This site poses the problem of covering nonpolar helix and strand surfaces while accommodating the charged side chains and backbone polar groups around them. The target is the C-terminal sensor domain of a DeoR-like transcriptional repressor from Sphingobacterium sp., and the binder is a 71-residue minibinder.

Target sequence: MVTHSLPIANILANLPNISLIFAGGAFCKSSLTMQGQQTISTFEEIYADVSFIGVCSLDPYRGLTARTREETAIKRVLCQNSMNIVAATTSNKLDTLASFLTCRASDISYLITEKDPSDRILQPYVEQGITIL

Starting binder: DDDDDDDDEDAREDIGAVLEFARALRRNPHSKDAFPSLSDATRRRLRRALIRYAQQFDDDDGDDMTLPIVL

Backbone model:
Amino acid sequence: MVTHSLPIANILANLPNISLIFAGGAFCKSSLTMQGQQTISTFEEIYADVSFIGVCSLDPYRGLTARTREETAIKRVLCQNSMNIVAATTSNKLDTLASFLTCRASDISYLITEKDPSDRILQPYVEQGITIL
Amino acid sequence: DDDDDDDDEDAREDIGAVLEFARALRRNPHSKDAFPSLSDATRRRLRRALIRYAQQFDDDDGDDMTLPIVL
């Protein structure tokens, strides 16, 4: 497993049967993640069967967007280098936009929110080809 | 949340569900059947873990955490 998140890396480090790659870089205290070019380069070398990402802003027509270039750069590499993308979010992030384009909504394979999967607010995302979990 | 011993057991089960889903995707990389092929308990665990993650960072001042899991 590969992560740039300190909390996730700590969980994985304490599990006996899991290989961990902790992507290094400059530590961002607000997100508890490593960021910067060194972190990006680590993810550029990896092709993932699945990546789980958080959402800053997601819109069914305008895609996944983020507030900082640093977050956007890492998420772009994950979207490009993963067979499947699982986006996890609270529903208040849906139908919103931030400043930097990360990927298209159709690049997301699975979406999970606190809403029931049949909730009508999710229908435009289903129409983009996203499977609701 | 990092000072509770129950978190380690929950983390093992959460990661176990993530790994099971990733194995299902590897077997069927272009199939939408990977998630439905999981047991009901595994699907509920995975859904709960990912929603908890998302709710933990539901803050305009907080950055979204990236949880890249490569298998």
């Amino acid at each position: 497993m590969v992560t740039h998140s300190l909390p996730i890396a700590n969980i994985l480090a304490n599990l006996p049967n899991i290989s961990l790659i902790f992507a290094g870089g400059a530590f961002c205290k607000s997100s508890l993640t490593m960021q910067g070019q060194q972190t990006i380069s680590t993810f550029e070398e990896i092709y993932a069967d699945v990546s789980f990402i958080g959402v800053c802003s997601l819109d069914p027509y305008r895609g996944l967007t983020a507030r900082t270039r640093e977050e956007t750069a890492i998420k772009r590499v994950l979207c490009q280098n993963s067979m499947n993308i699982v986006a996890a979010t609270t529903s208040n992030k849906l139908d919103t936009l931030a400043s930097f384009l990360t990927c298209r909504a159709s690049d997301i394979s699975y979406l999970i929110t606190e809403k029931d999967p049949s909730d009508r607010i999710l229908q435009p995302y289903v129409e983009q080809g996203i499977t609701i979990l | 949340d990092d000072d509770d011993d129950d978190d380690d057991e929950d983390a093992r089960e959460d990661i176990g569900a993530v790994l099971e889903f990733a194995r299902a995707l590897r077997r069927n990389p272009h199939s939408k059947d990977a998630f439905p092929s999981l047991s009901d308990a595994t699907r509920r665990r995975l859904r709960r873990a990912l929603i908890r993650y998302a709710q933990q960072f539901d803050d305009d001042d907080g950055d979204d955490m990236t949880l890249p899991i490569v298998l």

All structures and binding outcomes here are computed, not measured. Each mutant is compared with the parent sequence, meaning the best design so far. Substitutions are always in the binder, and target residues are identified as such.

## Leu50Met

Leu50, in the binder's third helix, rests against target Phe52 and Ile112. The mutant's predicted affinity is higher than that of the parent sequence, and Met50 is carried forward. Methionine keeps both contacts and adds target Ala88, probably because its flexible, unbranched chain reaches farther across this nonpolar patch.

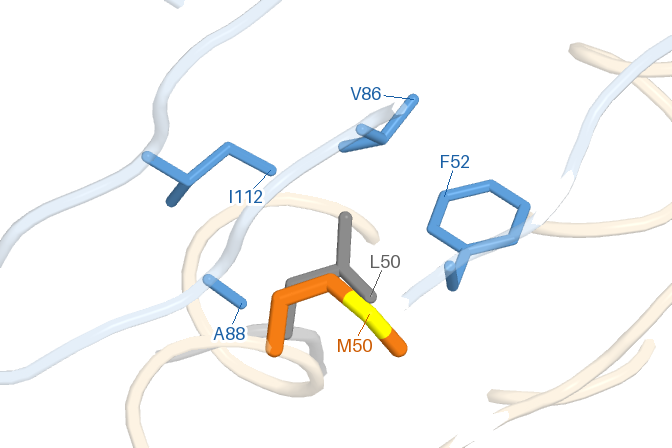
Leu50Met with target Phe52, Ala88 and Ile112; in the close-ups, old side chains are gray, new ones orange and target residues blue. Each close-up shows one of several predicted models, with close polar atoms joined by dashes; the description keeps to bonds found in a majority of the models.

## Ile69Val

Ile69, in the binder's strand, touches target Ile8 and Phe52 and shares a backbone hydrogen bond with the latter. Predicted binding is likely equal to that of the parent sequence, which stays. Valine only grazes target Met1, Ala48, Val50 and Phe52; the contacts do not explain why this costs so little.

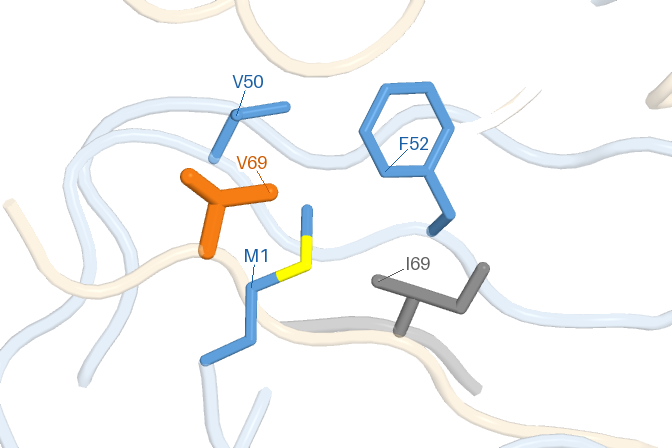
Ile69Val with target Met1, Val50 and Phe52, the old binder overlaid on the new pose.

## Asp63Ser/Met65Trp

In the loop before the strand, Asp63 brushes target Ser30, and Met65 brushes target Ser5, Pro7 and Ser31. Modelled in complex, this mutant is seemingly a stronger binder, and both substitutions are kept. Ser63 hydrogen-bonds to the backbone of target Val55 and Cys56. Trp65 lies against target Ile8, Phe52, Ile53, Gly54 and Ala88, with a backbone hydrogen bond to Gly54. Burying the large ring and removing an acid near target Glu71 may both help.

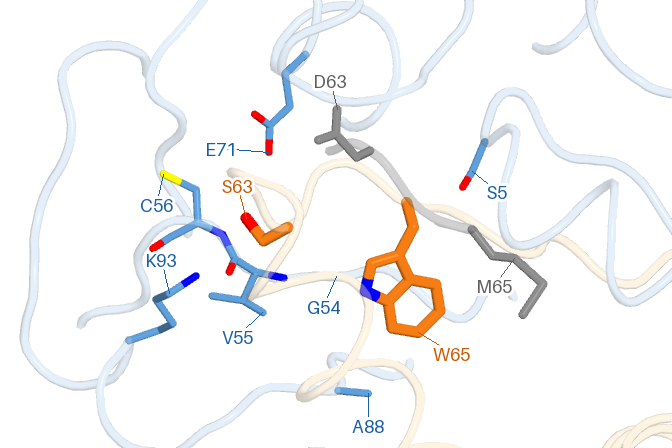
Asp63Ser/Met65Trp with target Gly54, Val55, Cys56 and Ala88, the old binder overlaid on the new pose.

## Leu19Phe/Asp64Ser

Leu19, in the first helix, touches target Met1. Asp64 hydrogen-bonds to target Thr33 and Gln35 but sits near the like charge of target Glu71. In silico, the pair looks neutral for binding and is not adopted. Phe19 adds target Ile18, while Ser64 trades the old hydrogen bonds for one to Glu71, so gains and losses may cancel.

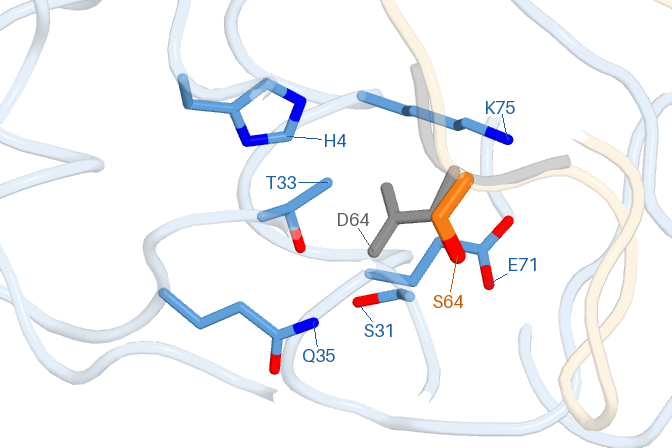
Asp64Ser with target Thr33, Gln35 and Glu71.

## Phe21Gln

Phe21, in the first helix, contacts target Phe52, Tyr110 and Leu133. The mutant's predicted affinity is far lower, and the parent sequence stands. No reliable pose emerges, suggesting that a polar amide cannot replace the ring in this hydrophobic cluster.

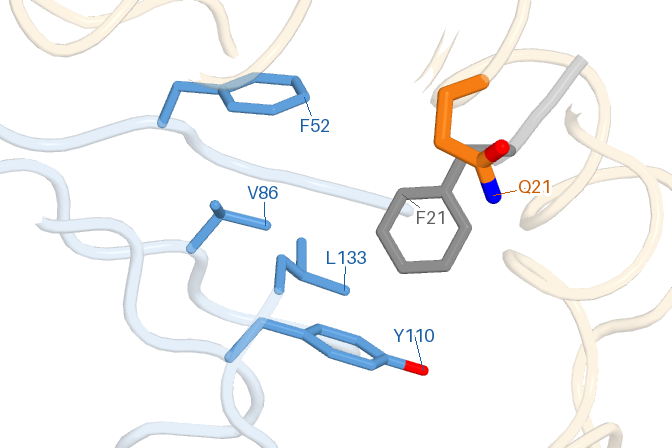
Phe21Gln with target Phe52, Tyr110 and Leu133.

## Thr66Val/Ile69Val

In the strand, Thr66 hydrogen-bonds to target His4 and touches target Ile53, Lys75 and Leu78. Ile69 now lies against target Met1, Val50 and Phe52. Computed binding likely matches that of the parent sequence, which is retained. Val69 keeps those partners, and Val66 loses the His4 hydrogen bond but gains target Phe43. Valine's similar shape apparently makes the threonine hydroxyl dispensable.

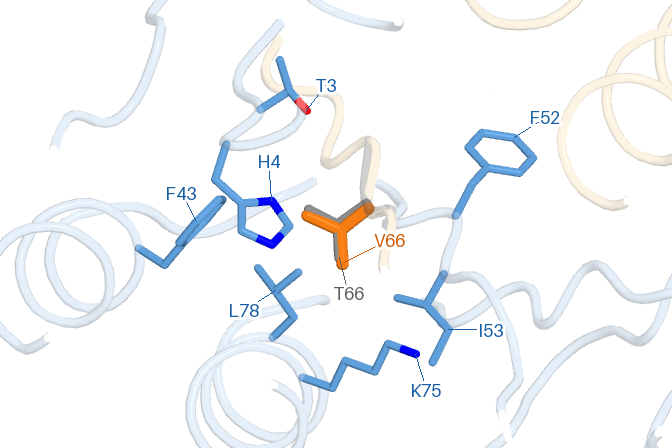
Thr66Val with target His4, Phe43, Ile53 and Leu78.

## Ala11Gln/Asp60Asn

Ala11, in the first helix, skims target Ile11 and Leu15, while the loop residue Asp60 has no lasting contact. The modelled mutant seems no different as a binder and is set aside. Gln11 meets Ile11 and Asn60 just reaches target Ser30, consistent with both positions being peripheral.

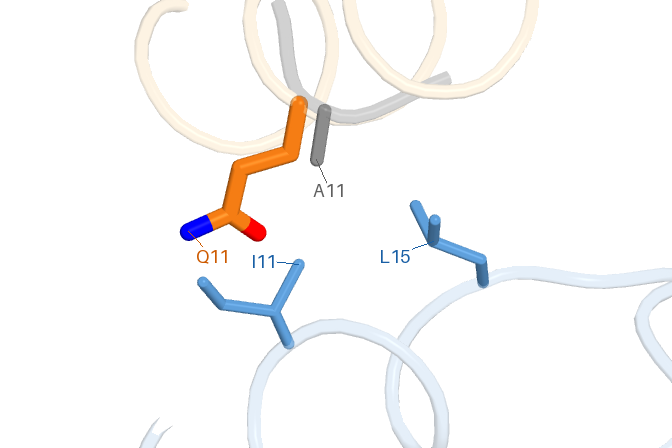
Ala11Gln with target Ile11 and Leu15.

## Phe35Arg/Leu46Thr

Phe35, in the second helix, touches target Leu133, and Leu46, in the third, touches target Phe52. In silico, this looks like a large loss of binding, so neither substitution is kept. Arg35 only grazes target Thr131, although Thr46 still reaches Phe52. Both make a hydrophobic position more polar, and either could be responsible.

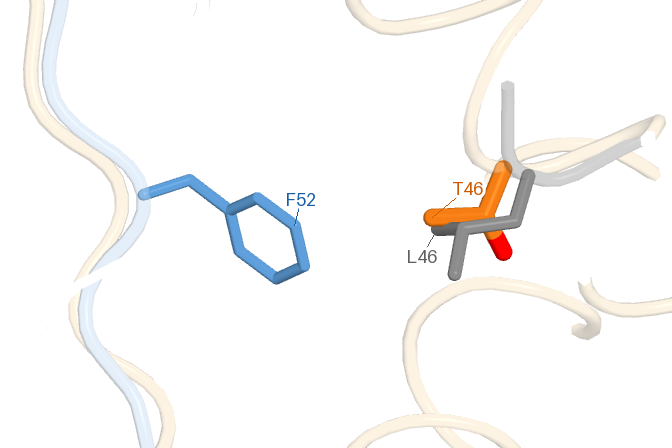
Leu46Thr with target Phe52.

## Ala22Asn

Ala22, in the first helix, makes slight contact with target Val50. Predicted affinity seems unchanged, as is the parent sequence. Asparagine sits more closely against Val50, but an amide probably gains little from a nonpolar partner.

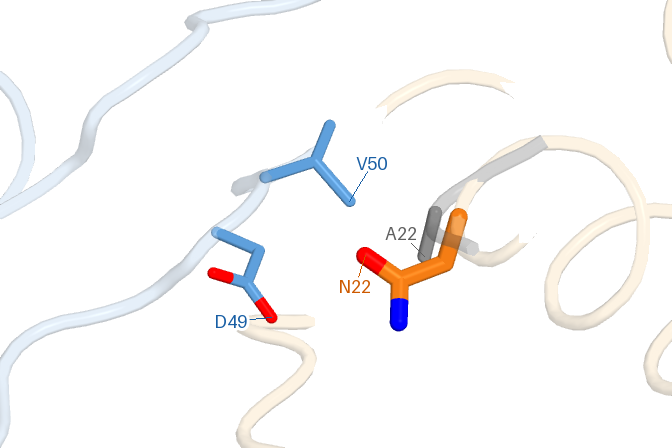
Ala22Asn with target Asp49 and Val50.

## Arg26His/Leu46Ala

Arg26, in the first helix, forms a salt bridge with target Asp49, and Leu46 touches target Phe52. Computed binding is likely worse than for the parent sequence, which stays. His26 offers Asp49 a hydrogen bond in place of the ion pair, and Ala46 loses steady contact with the target. Either loss could account for the decline.

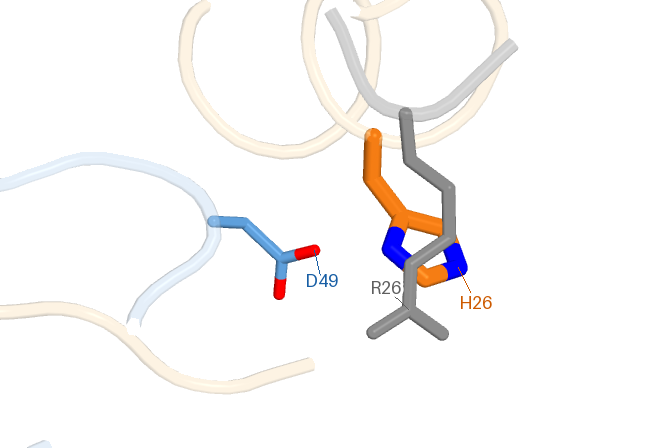
Arg26His with target Asp49.

## Leu67Lys

Leu67, in the strand, touches target Met1 and pairs its backbone with target Phe52. The modelled mutant is seemingly a far weaker binder and is discarded. The pose shifts, and lysine meets target Ser5 instead. The cost of placing a charge in nonpolar surroundings probably disrupts the strand pairing.

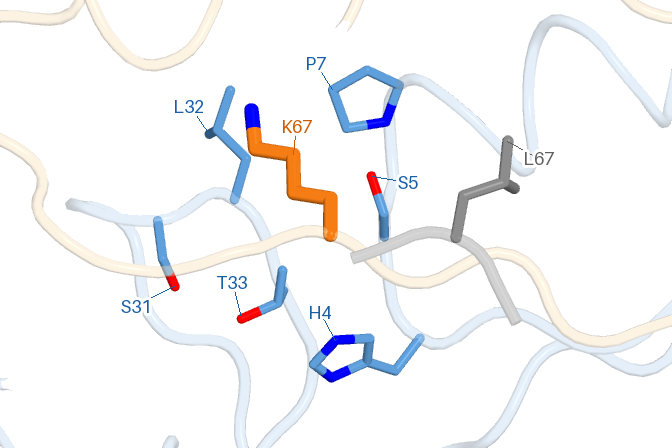
Leu67Lys with target His4, Ser5 and Pro7, the old binder overlaid on the new pose.

## Trp65Arg

Trp65 occupies the pocket lined by target Ile8, Phe52, Ile53, Gly54 and Ala88. In silico, the substitution looks like a step down in binding, and tryptophan stays. Arginine turns toward target Ser31 and Leu32 and hydrogen-bonds to the backbone of target Ser30. This surface contact apparently cannot compensate for leaving the pocket.

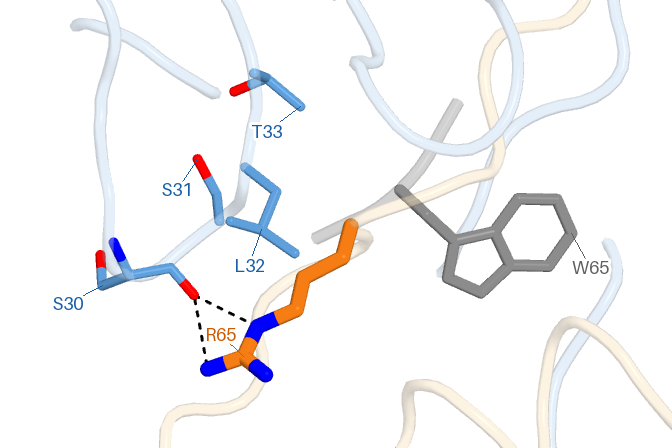
Trp65Arg with target Ser30, Ser31 and Leu32, the old binder overlaid on the new pose.

## Val18Phe

Val18, in the first helix, lies against target Phe52. The mutant's expected affinity is about the same, and the parent sequence stands. Phenylalanine keeps that partner and finds no other, so extra bulk seems tolerated but unrewarded.

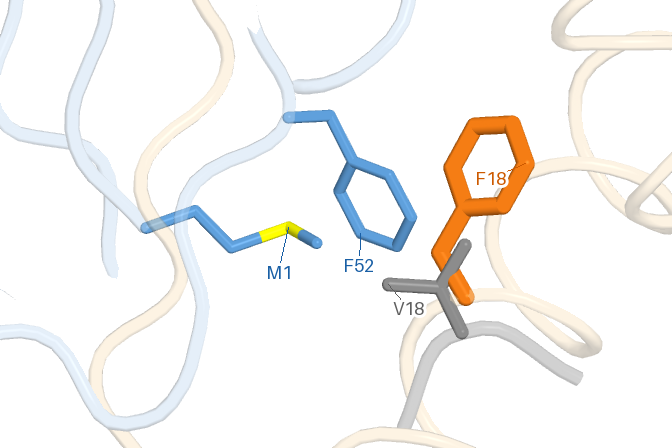
Val18Phe with target Met1 and Phe52.

## Thr66Glu

Thr66 hydrogen-bonds to target His4 and Thr3, the latter through its own backbone, and touches target Ile53, Lys75 and Leu78. Predicted binding is likely worse, and threonine is retained. Glutamate keeps only contact with His4 and approaches the negative charge of target Glu71. Since valine is tolerated, repulsion and lost packing are likelier causes than the missing hydroxyl.

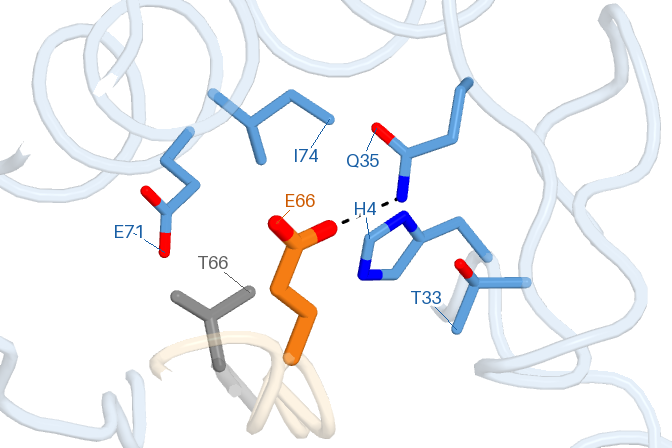
Thr66Glu with target His4 and Glu71.

## Val18Ile/Pro68Gly

Val18 touches target Phe52. Pro68, in the strand, shares a backbone hydrogen bond with target Val2 and contacts target Phe43, Ile46 and Leu78. Modelled in complex, the mutant seems a stronger binder and becomes the parent sequence. Ile18 keeps Phe52, Gly68 keeps only the backbone bond, and binder Leu67 gains target Ile8. These contacts do not readily explain the gain. Isoleucine may fit better, or removing proline may relax the strand, but neither is tested alone.

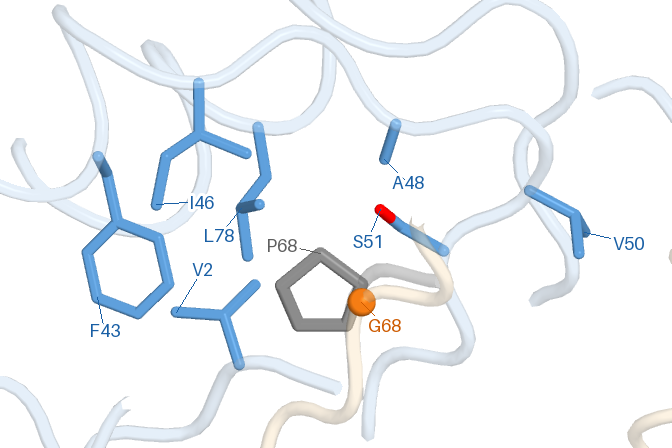
Pro68Gly with target Val2, Phe43, Ile46 and Leu78.

## Asp8Leu/Tyr53Ala

Asp8, in the first helix, skims target Leu15, and Tyr53, in the third, touches target Ile11. In silico, binding looks essentially unchanged, and the pair is not adopted. Leu8 meets target Asn14 while Ala53 loses contact, so the effects may be small or offsetting.

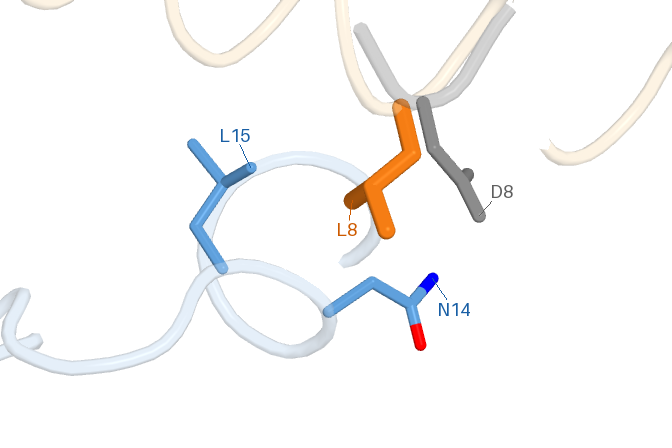
Asp8Leu with target Asn14 and Leu15.

## Final design and site preferences

The best design carries Val18Ile/Leu50Met/Asp63Ser/Met65Trp/Pro68Gly. It has a confidently modelled interface and is predicted to bind far better than the starting binder.

Final binder: DDDDDDDDEDAREDIGAILEFARALRRNPHSKDAFPSLSDATRRRLRRAMIRYAQQFDDDDGSDWTLGIVL

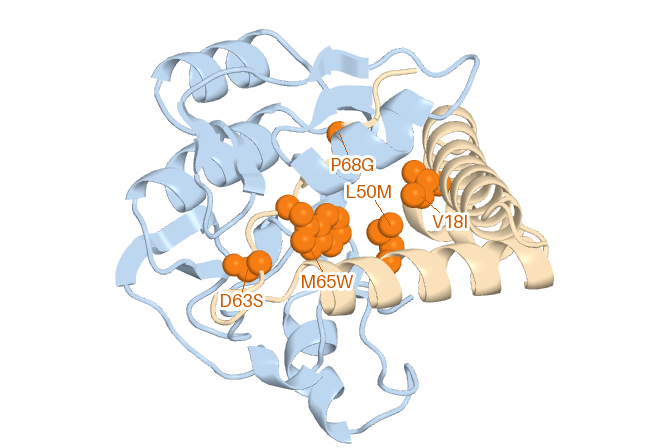
The final complex, with the target pale blue, the binder pale orange and side chains that differ from the start as orange spheres.

The predictions favor a hydrophobic shell around target Phe52: an aromatic ring at binder position 21, methionine at 50, tryptophan at 65 and leucine at 67, with nonpolar support at 18 and 69. They also favor a binder strand that pairs with the target backbone, with a compact, uncharged side chain at 66. Ile18, Ser63 and Gly68 are supported only in combination, as is keeping Arg26 opposite target Asp49 and hydrophobic residues at 35 and 46. Positions 11, 22 and 60 appear permissive. The models argue against a polar amide at 21, a positive charge at 65 or 67, and an acid at 66 beside target Glu71.